User: The target is an FAD:protein FMN transferase from Myxococcota, possibly a single domain of it: MAAAAPLPPRIRRTLELVYGVPGVTAARVWQWHNCVAVGVRPSSACAPAELLGRVEAAVSGLREADETWDFGLLDA

The starting binder is a nanobody: QLQLVESGGGLVQAGGSMRLSCAASGSISGDVMGWHRQAPGKQRELVAAILDSIPFYDDSVKGRFTISRDNTKNTVYLQMNSLKVEDTAVYYCARWNDGSNYIDYWGQGTQVTVSS

Co-folded model of the target and the binder:
């Protein structure tokens, strides 16, 4: 039985950093070519705009020069 | 197994508008959905994608195209305004595999032809 395919390392690392931000209750990361999208669901105690700023900061070291990263809220 | 069926393509004059629909045979809630296009002799290229309600656009269509979804109808839409001759292509609906850079389902395509 072949091992199950793991998450791509880049997506896994991004998720690890996003989940390290207090107030993130769920996260999704999508990448296609030079586009990266990060969606988060905030805890009820977090201001969404502040949380998105912290998430953006937490992953900033992963950005490559020619990439576009977009951040937003997941649907409830 | 998911099936994706595009509709709404056809012939339109430059400057015109057109709306494409992509009907899925099952739930698309929580999926990344999108549209690609392929002109003759060119590679298939991303036009727009949507994660939940977060849209993403290729620079060539920003401000002219709008992607949206209606999860209760398992349908994704592409509203195309201010169409240009260079928008002429076969447009394909796609679903990305969750958590990866891989598309696991494609539609059959719908032709959009923009005449000057």
């Amino acid at each position: 039985m072949a091992a199950a395919a793991p998450l791509p390392p880049r997506i896994r690392r991004t998720l690890e950093l996003v989940y390290g931000v207090p107030g993130v209750t769920a996260a999704r990361v999508w990448q296609w070519h030079n586009c990266v999208a990060v969606g988060v669901r905030p805890s009820s105690a977090c201001a969404p705009a502040e949380l998105l700023g912290r998430v953006e900061a937490a992953v900033s070291g992963l950005r490559e020069a020619d990439e576009t990263w977009d951040f937003g809220l997941l649907d409830a | 197994q998911l099936q994706l069926v595009e509709s709404g393509g056809g012939l339109v004059q430059a400057g015109g508008s057109m709306r494409l629909s992509c009907a899925a045979s099952g739930s698309i809630s929580g999926d990344v959905m999108g549209w690609h296009r392929q002109a003759p002799g060119k590679q298939r290229e991303l036009v727009a994608a949507i994660l939940d309600s977060i849209p993403f656009y290729d620079d060539s269509v920003k401000g002219r195209f709008t992607i949206s979804r209606d999860n209760t109808k398992n349908t994704v839409y592409l509203q195309m305004n201010s169409l240009k001759v260079e928008d002429t292509a076969v447009y394909y609906c796609a679903r990305w595999n969750d958590g990866s850079n891989y598309i696991d389902y494609w539609g059959q395509g719908t032709q959009v032809t923009v005449s000057s």

How does it sit on the target?

Reply: It lies against the target's strands. With each chain numbered sequentially, not by an antibody scheme, binder Val32, Ala49, Phe56 and Trp96 gather around target Trp30, while binder Leu46, Trp96 and Ile103 meet target Trp32. CDR2 reaches target Gly72, Leu74 and Asp75, and Asp98 in CDR3 forms a salt bridge with target Arg28. All structures and outcomes here are computed predictions, not laboratory measurements.

User: What does Asp52Tyr do in CDR2?

Reply: It is predicted to impair binding, so the starting design remains the template, the best design so far. Binder Asp52 rests against target Leu74 and Asp75 and hydrogen bonds to the latter's backbone, despite their like charges. The tyrosine variant has no reliable pose, so it is only an inference that a bulky ring suits this polar spot poorly.

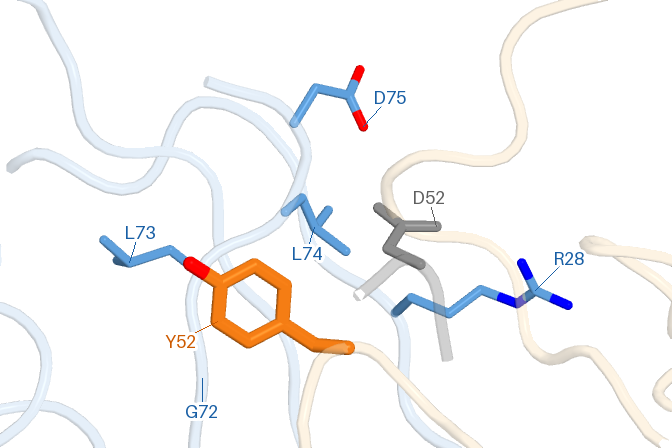
Asp52Tyr, with the old side chain in gray, the new one in orange, and target residues including Leu74 and Asp75 in blue. Here and below, any dashes link polar atoms that lie close in one sampled model; a bond that most other predictions lack is treated as absent in the text.

User: And Phe56Tyr, also in CDR2?

Reply: This substitution is predicted to improve binding and enters the template. Phenylalanine contacts target Trp30, Ala37 and Asp70, whereas tyrosine lies against Trp30, Trp32 and Cys35. The pose shifts, bringing binder Leu46 onto target Trp30 and binder Leu51 onto target Ala37 and Leu74. Hydrogen bonds to target Arg28 and Asp75 are lost, and binder Ile103 leaves target Trp32. The new packing may outweigh those losses.

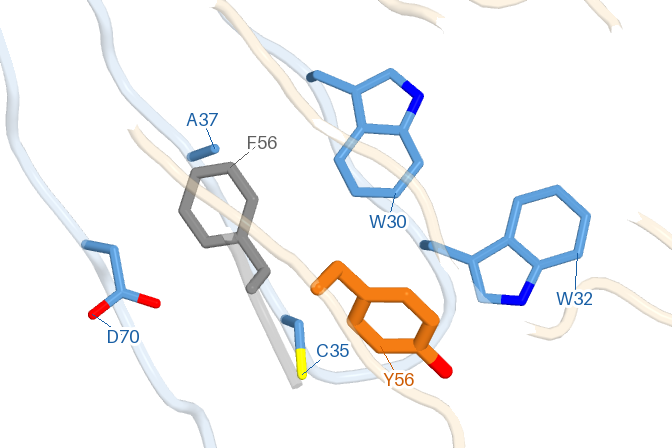
Phe56Tyr beside target Trp30, Trp32, Cys35, Ala37 and Asp70.

User: What about Asp31Glu in CDR1 with Tyr102Arg in CDR3?

Reply: Together they are predicted to improve binding, and both are carried forward. Binder Glu31 grazes target Arg28, where aspartate has no lasting contact, and position 102 trades a faint touch on target Pro6 for one on Ala5. Nearby, binder Asp98, Ser100 and Asn101 gain packing against target Arg28, Ala5 and Pro8, respectively. The benefit may come from how CDR3 settles, but neither substitution can be credited alone.

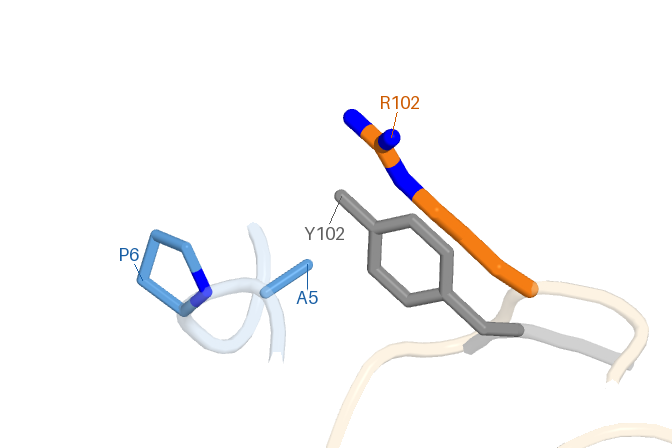
Tyr102Arg near target Ala5 and Pro6.

User: How does Ser100Gly fare in CDR3?

Reply: It is predicted to impair binding severely and is dropped. Serine sits against target Ala5, while glycine only brushes target Trp30, Gln31 and Trp32. Binder Ser53 loses its hydrogen bond to the backbone of target Leu73, and binder Asp98 and Asn101 lose packing on target Arg28 and Ile11. Glycine's flexibility may let the loop adopt another shape.

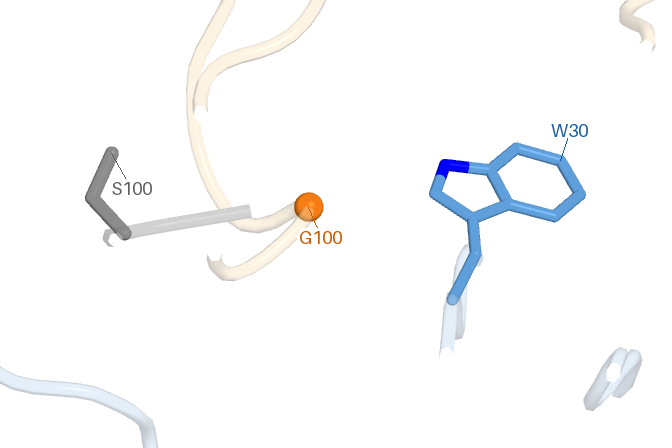
Ser100Gly near target Trp30, with the old binder laid onto the new pose.

User: And Gly99Glu, next door?

Reply: This variant is also predicted to impair binding greatly, leaving the template unchanged. Binder Gly99 only skims target Ala5, Pro6 and Leu7, and with glutamate the binder cannot be placed confidently. The loop may lack room for a charged side chain or need glycine's backbone freedom, but the contacts do not settle it.

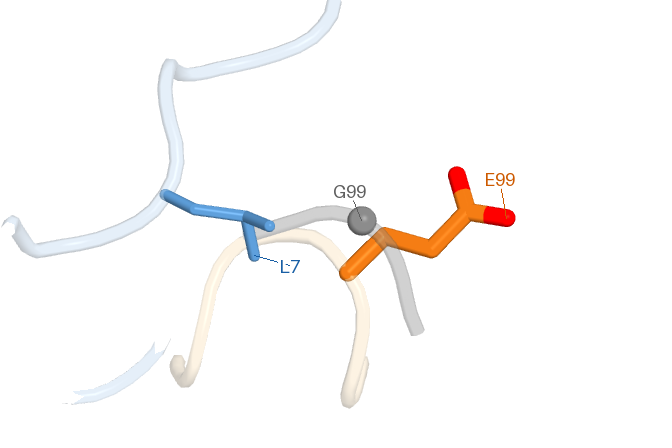
Gly99Glu next to target Leu7.

User: What happens with Ser100Trp?

Reply: Tryptophan here is predicted to impair binding sharply, so serine stays. The small serine fits against target Ala5, whereas the variant has no dependable pose. A large indole may be hard to accommodate beside the target's N-terminal loop.

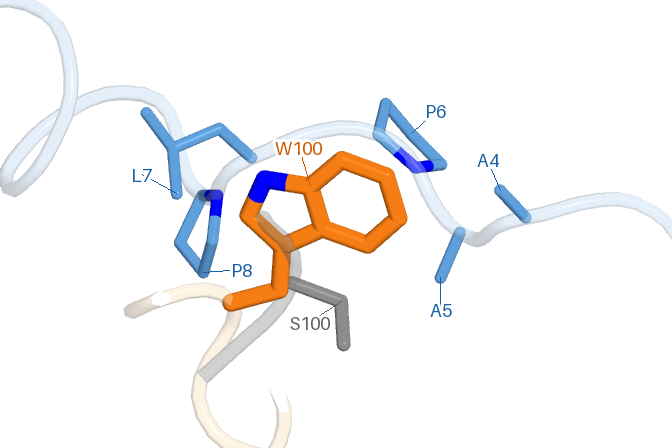
Ser100Trp laid onto the earlier design's pose, beside target Ala4 through Pro8.

User: Suppose Ile54Met in CDR2 comes with Ser100Ile?

Reply: The pair is predicted to impair binding strongly, and neither is kept. Binder Ile54 covers target Ala37, Phe71 and Gly72, while methionine meets Gly39 and Gly72. Binder Ile100 only grazes target Ala4 and Ala5, losing serine's packing. The pose moves, and although binder Tyr56 gains target Ala37 and Asp70, hydrogen bonds to target Leu73 and Asp75 disappear. Either change of shape could be responsible.

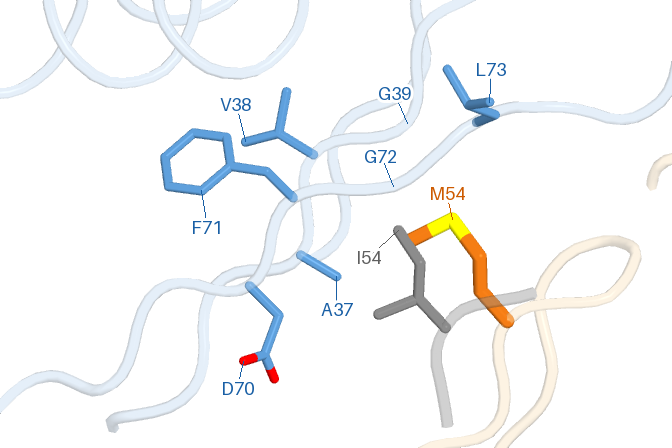
Ile54Met among target residues including Ala37, Gly39, Phe71 and Gly72.

User: What about Asp52Asn?

Reply: It is predicted to impair binding by a wide margin, so aspartate remains. Asparagine is similar in size and removes the like charge beside target Asp75, yet no trustworthy pose replaces aspartate's packing and backbone hydrogen bond there. This suggests that the carboxylate contributes something that size alone does not.

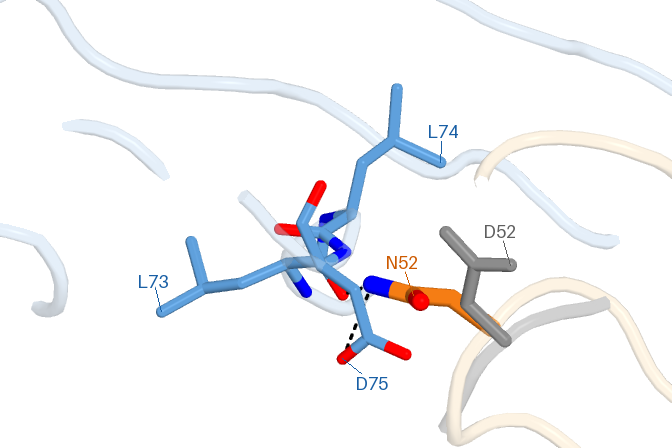
Asp52Asn beside target Leu73, Leu74 and Asp75.

User: And Ile103Phe in CDR3?

Reply: Phenylalanine is predicted to improve binding, and this variant becomes the template. Binder Ile103 has no consistent contact at this stage, while Phe103 reaches target Trp30 and Trp32. A broad aromatic ring plausibly suits these indoles, enough to offset the packing that binder Ile54, Asp98 and Ser100 lose on target Phe71, Arg28 and Ala5.

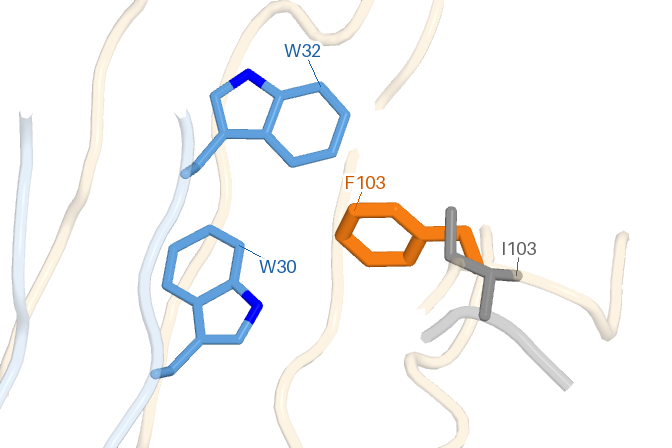
Ile103Phe with target Trp30 and Trp32.

User: What does Pro55Thr do in CDR2?

Reply: It is predicted to improve binding and joins the template. Proline and threonine both merely brush target Asp70, so direct contact does not explain the result. Neighboring binder Ile54, however, gains target Val38 and regains Phe71. Releasing proline's backbone constraint may help that neighbor settle onto the strands.

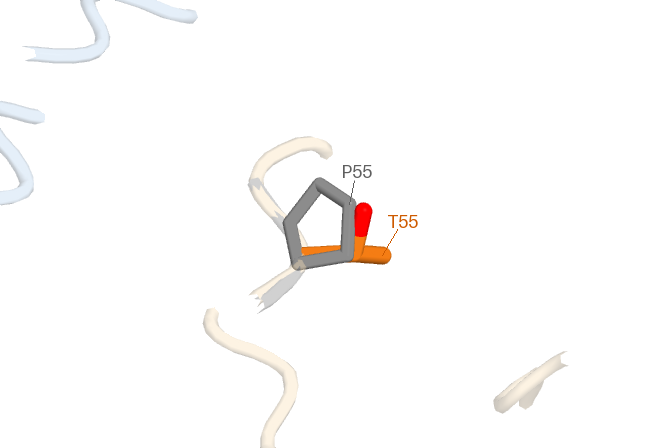
Pro55Thr, with no target residue close enough to be drawn.

User: How about Val32Leu in CDR1 together with Tyr56Glu?

Reply: This combination is predicted to impair binding heavily and is discarded. Leucine, like valine, contacts target Trp30. Binder Tyr56 lies against target Trp32 and Cys35, whereas glutamate meets Trp30, Trp32, Ala37 and the similarly charged Asp70. Binder Leu51 and Ile54 replace Leu46 and Ala49 on target Trp30, and binder Ser29 loses its hydrogen bond to target Asp75. Repulsion and the missing ring are plausible causes, though leucine may contribute.

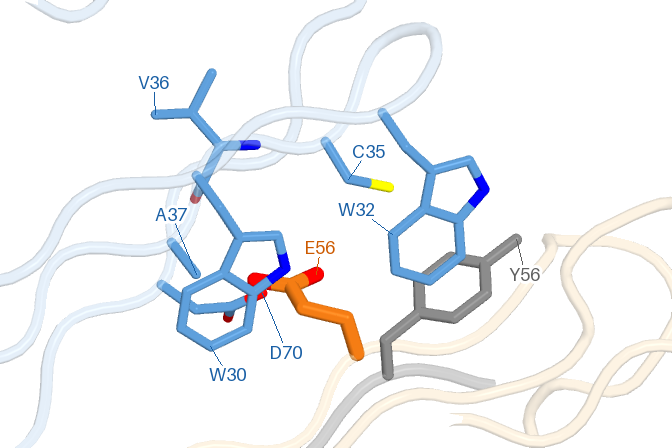
Tyr56Glu among target residues including Trp30, Trp32 and Asp70.

User: What of Ser53Gly in CDR2 with Asn101Ser in CDR3?

Reply: They are predicted to impair binding, so the template stands. Glycine lacks the hydroxyl of binder Ser53, and the hydrogen bond to the backbone of target Leu73 goes. Position 101 hardly touches target Pro8 either way. Binder Ile54 loses target Val38 and Phe71, although binder Tyr56 and Asp98 gain target Trp30 and Leu7. A looser CDR2 could explain this, but the substitutions are not separated.

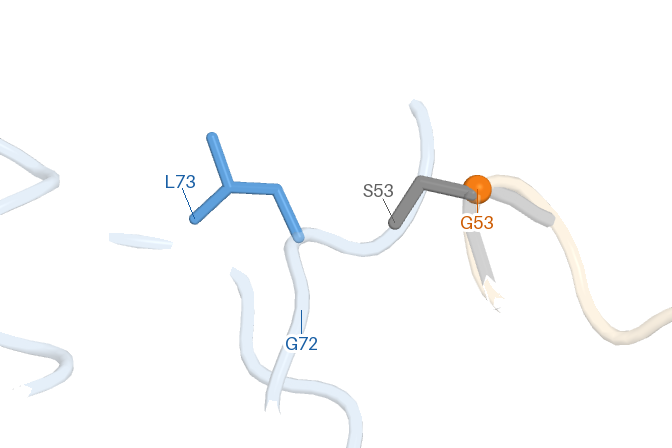
Ser53Gly near target Gly72 and Leu73.

User: And Phe103Met?

Reply: Methionine is predicted to impair binding severely, and phenylalanine is retained. The ring's packing on target Trp30 and Trp32 gives way to no stable contact. Binder Tyr56 picks up target Trp30, while binder Ser29 loses its bond to target Asp75. With isoleucine also less favored, the position appears to reward an aromatic face over hydrophobicity alone.

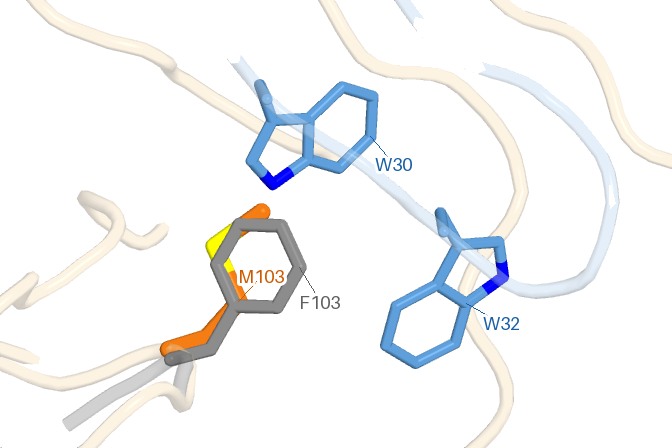
Phe103Met beside target Trp30 and Trp32.

User: How does Asp52Asn behave on the current template?

Reply: Again it is predicted to impair binding, though less drastically, and it is not adopted. This time there is a pose: asparagine keeps target Leu74 and hydrogen bonds to target Asp75, but loses aspartate's packing on that residue and the bond to its backbone. That geometry may matter more than relieving the like charges.

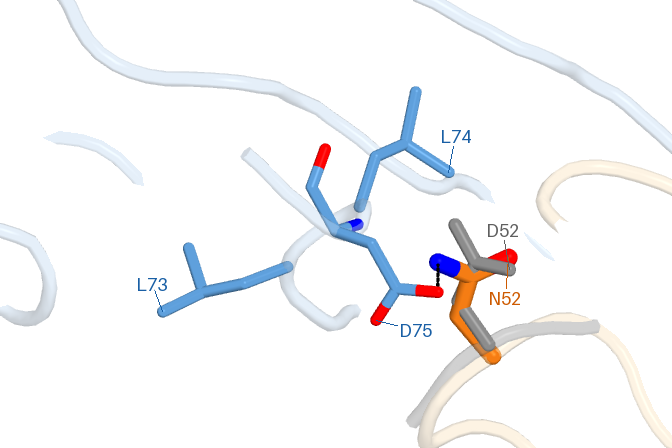
Asp52Asn with target Leu73, Leu74 and Asp75.

User: What about Ser53Met with Tyr56Phe?

Reply: The variant is predicted to impair binding greatly and is set aside. Methionine leans on target Leu73 but gives up serine's hydrogen bond to its backbone. Phenylalanine keeps tyrosine's contacts with target Trp32 and Cys35. Binder Leu46 also leaves target Trp30, and binder Ile54 leaves target Val38. Each substitution removes a hydroxyl, and either or both could matter.

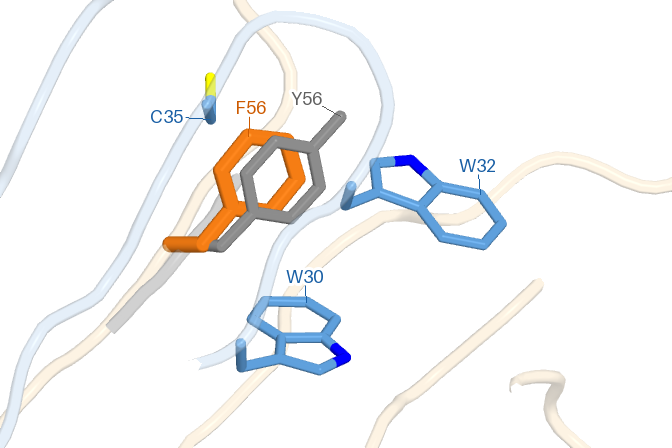
Tyr56Phe near target Trp30, Trp32 and Cys35.

User: And Ile54Val?

Reply: This small trim is predicted to impair binding strongly, so isoleucine stays. Binder Ile54 spans target Ala37, Val38, Phe71 and Gly72. Valine keeps target Ala37 and Gly72 and adds Asp70, but misses Val38 and Phe71, and binder Ser29 loses its bond to target Asp75. Isoleucine's extra carbon seems to supply the reach across these strands.

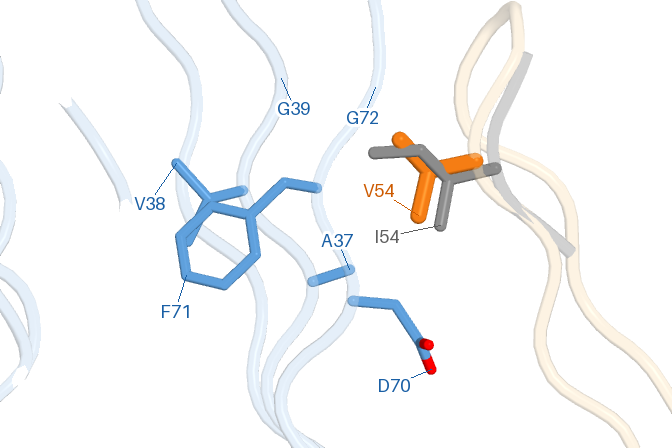
Ile54Val among target residues including Ala37, Val38, Phe71 and Gly72.

User: Which design is best overall?

Reply: It carries Asp31Glu, Pro55Thr, Phe56Tyr, Tyr102Arg and Ile103Phe, which together are predicted to improve binding greatly over the start, with a confidently modelled interface. Its sequence is: QLQLVESGGGLVQAGGSMRLSCAASGSISGEVMGWHRQAPGKQRELVAAILDSITYYDDSVKGRFTISRDNTKNTVYLQMNSLKVEDTAVYYCARWNDGSNRFDYWGQGTQVTVSS

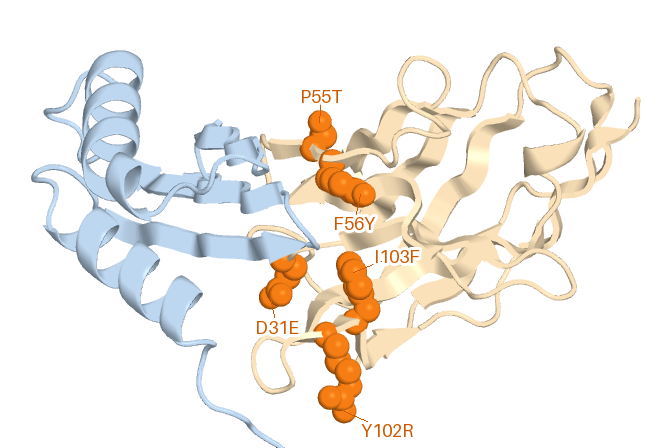
The whole final complex, with the target in pale blue, the binder in pale orange, and side chains that differ from the start as orange spheres.

User: What does this target want from a binder?

Reply: The predictions favor aromatic packing around target Trp30 and Trp32, supplied by binder Tyr56, Trp96 and Phe103 and supported by Val32, Leu46 and Ala49. In CDR2 they favor isoleucine at 54 to span the target's strands, threonine over proline at 55, and the short polar Asp52 and Ser53 to bond to the backbone of target Asp75 and Leu73. In the final model, binder Ser29, Arg69 and Asn71 also engage target Asp75, and binder Gly30 and Asp98 hold target Arg28, though no variant tests those positions.

The predictions disfavor shortening binder Ile54, replacing Phe103 with an aliphatic side chain, or removing Asp52 merely because a like charge is near. Glutamate at binder 56 and loss of the Ser53 hydroxyl also look unfavorable, though only paired substitutions support that. In CDR3 they favor keeping Gly99 and Ser100, where replacements fare poorly despite little direct contact with the target.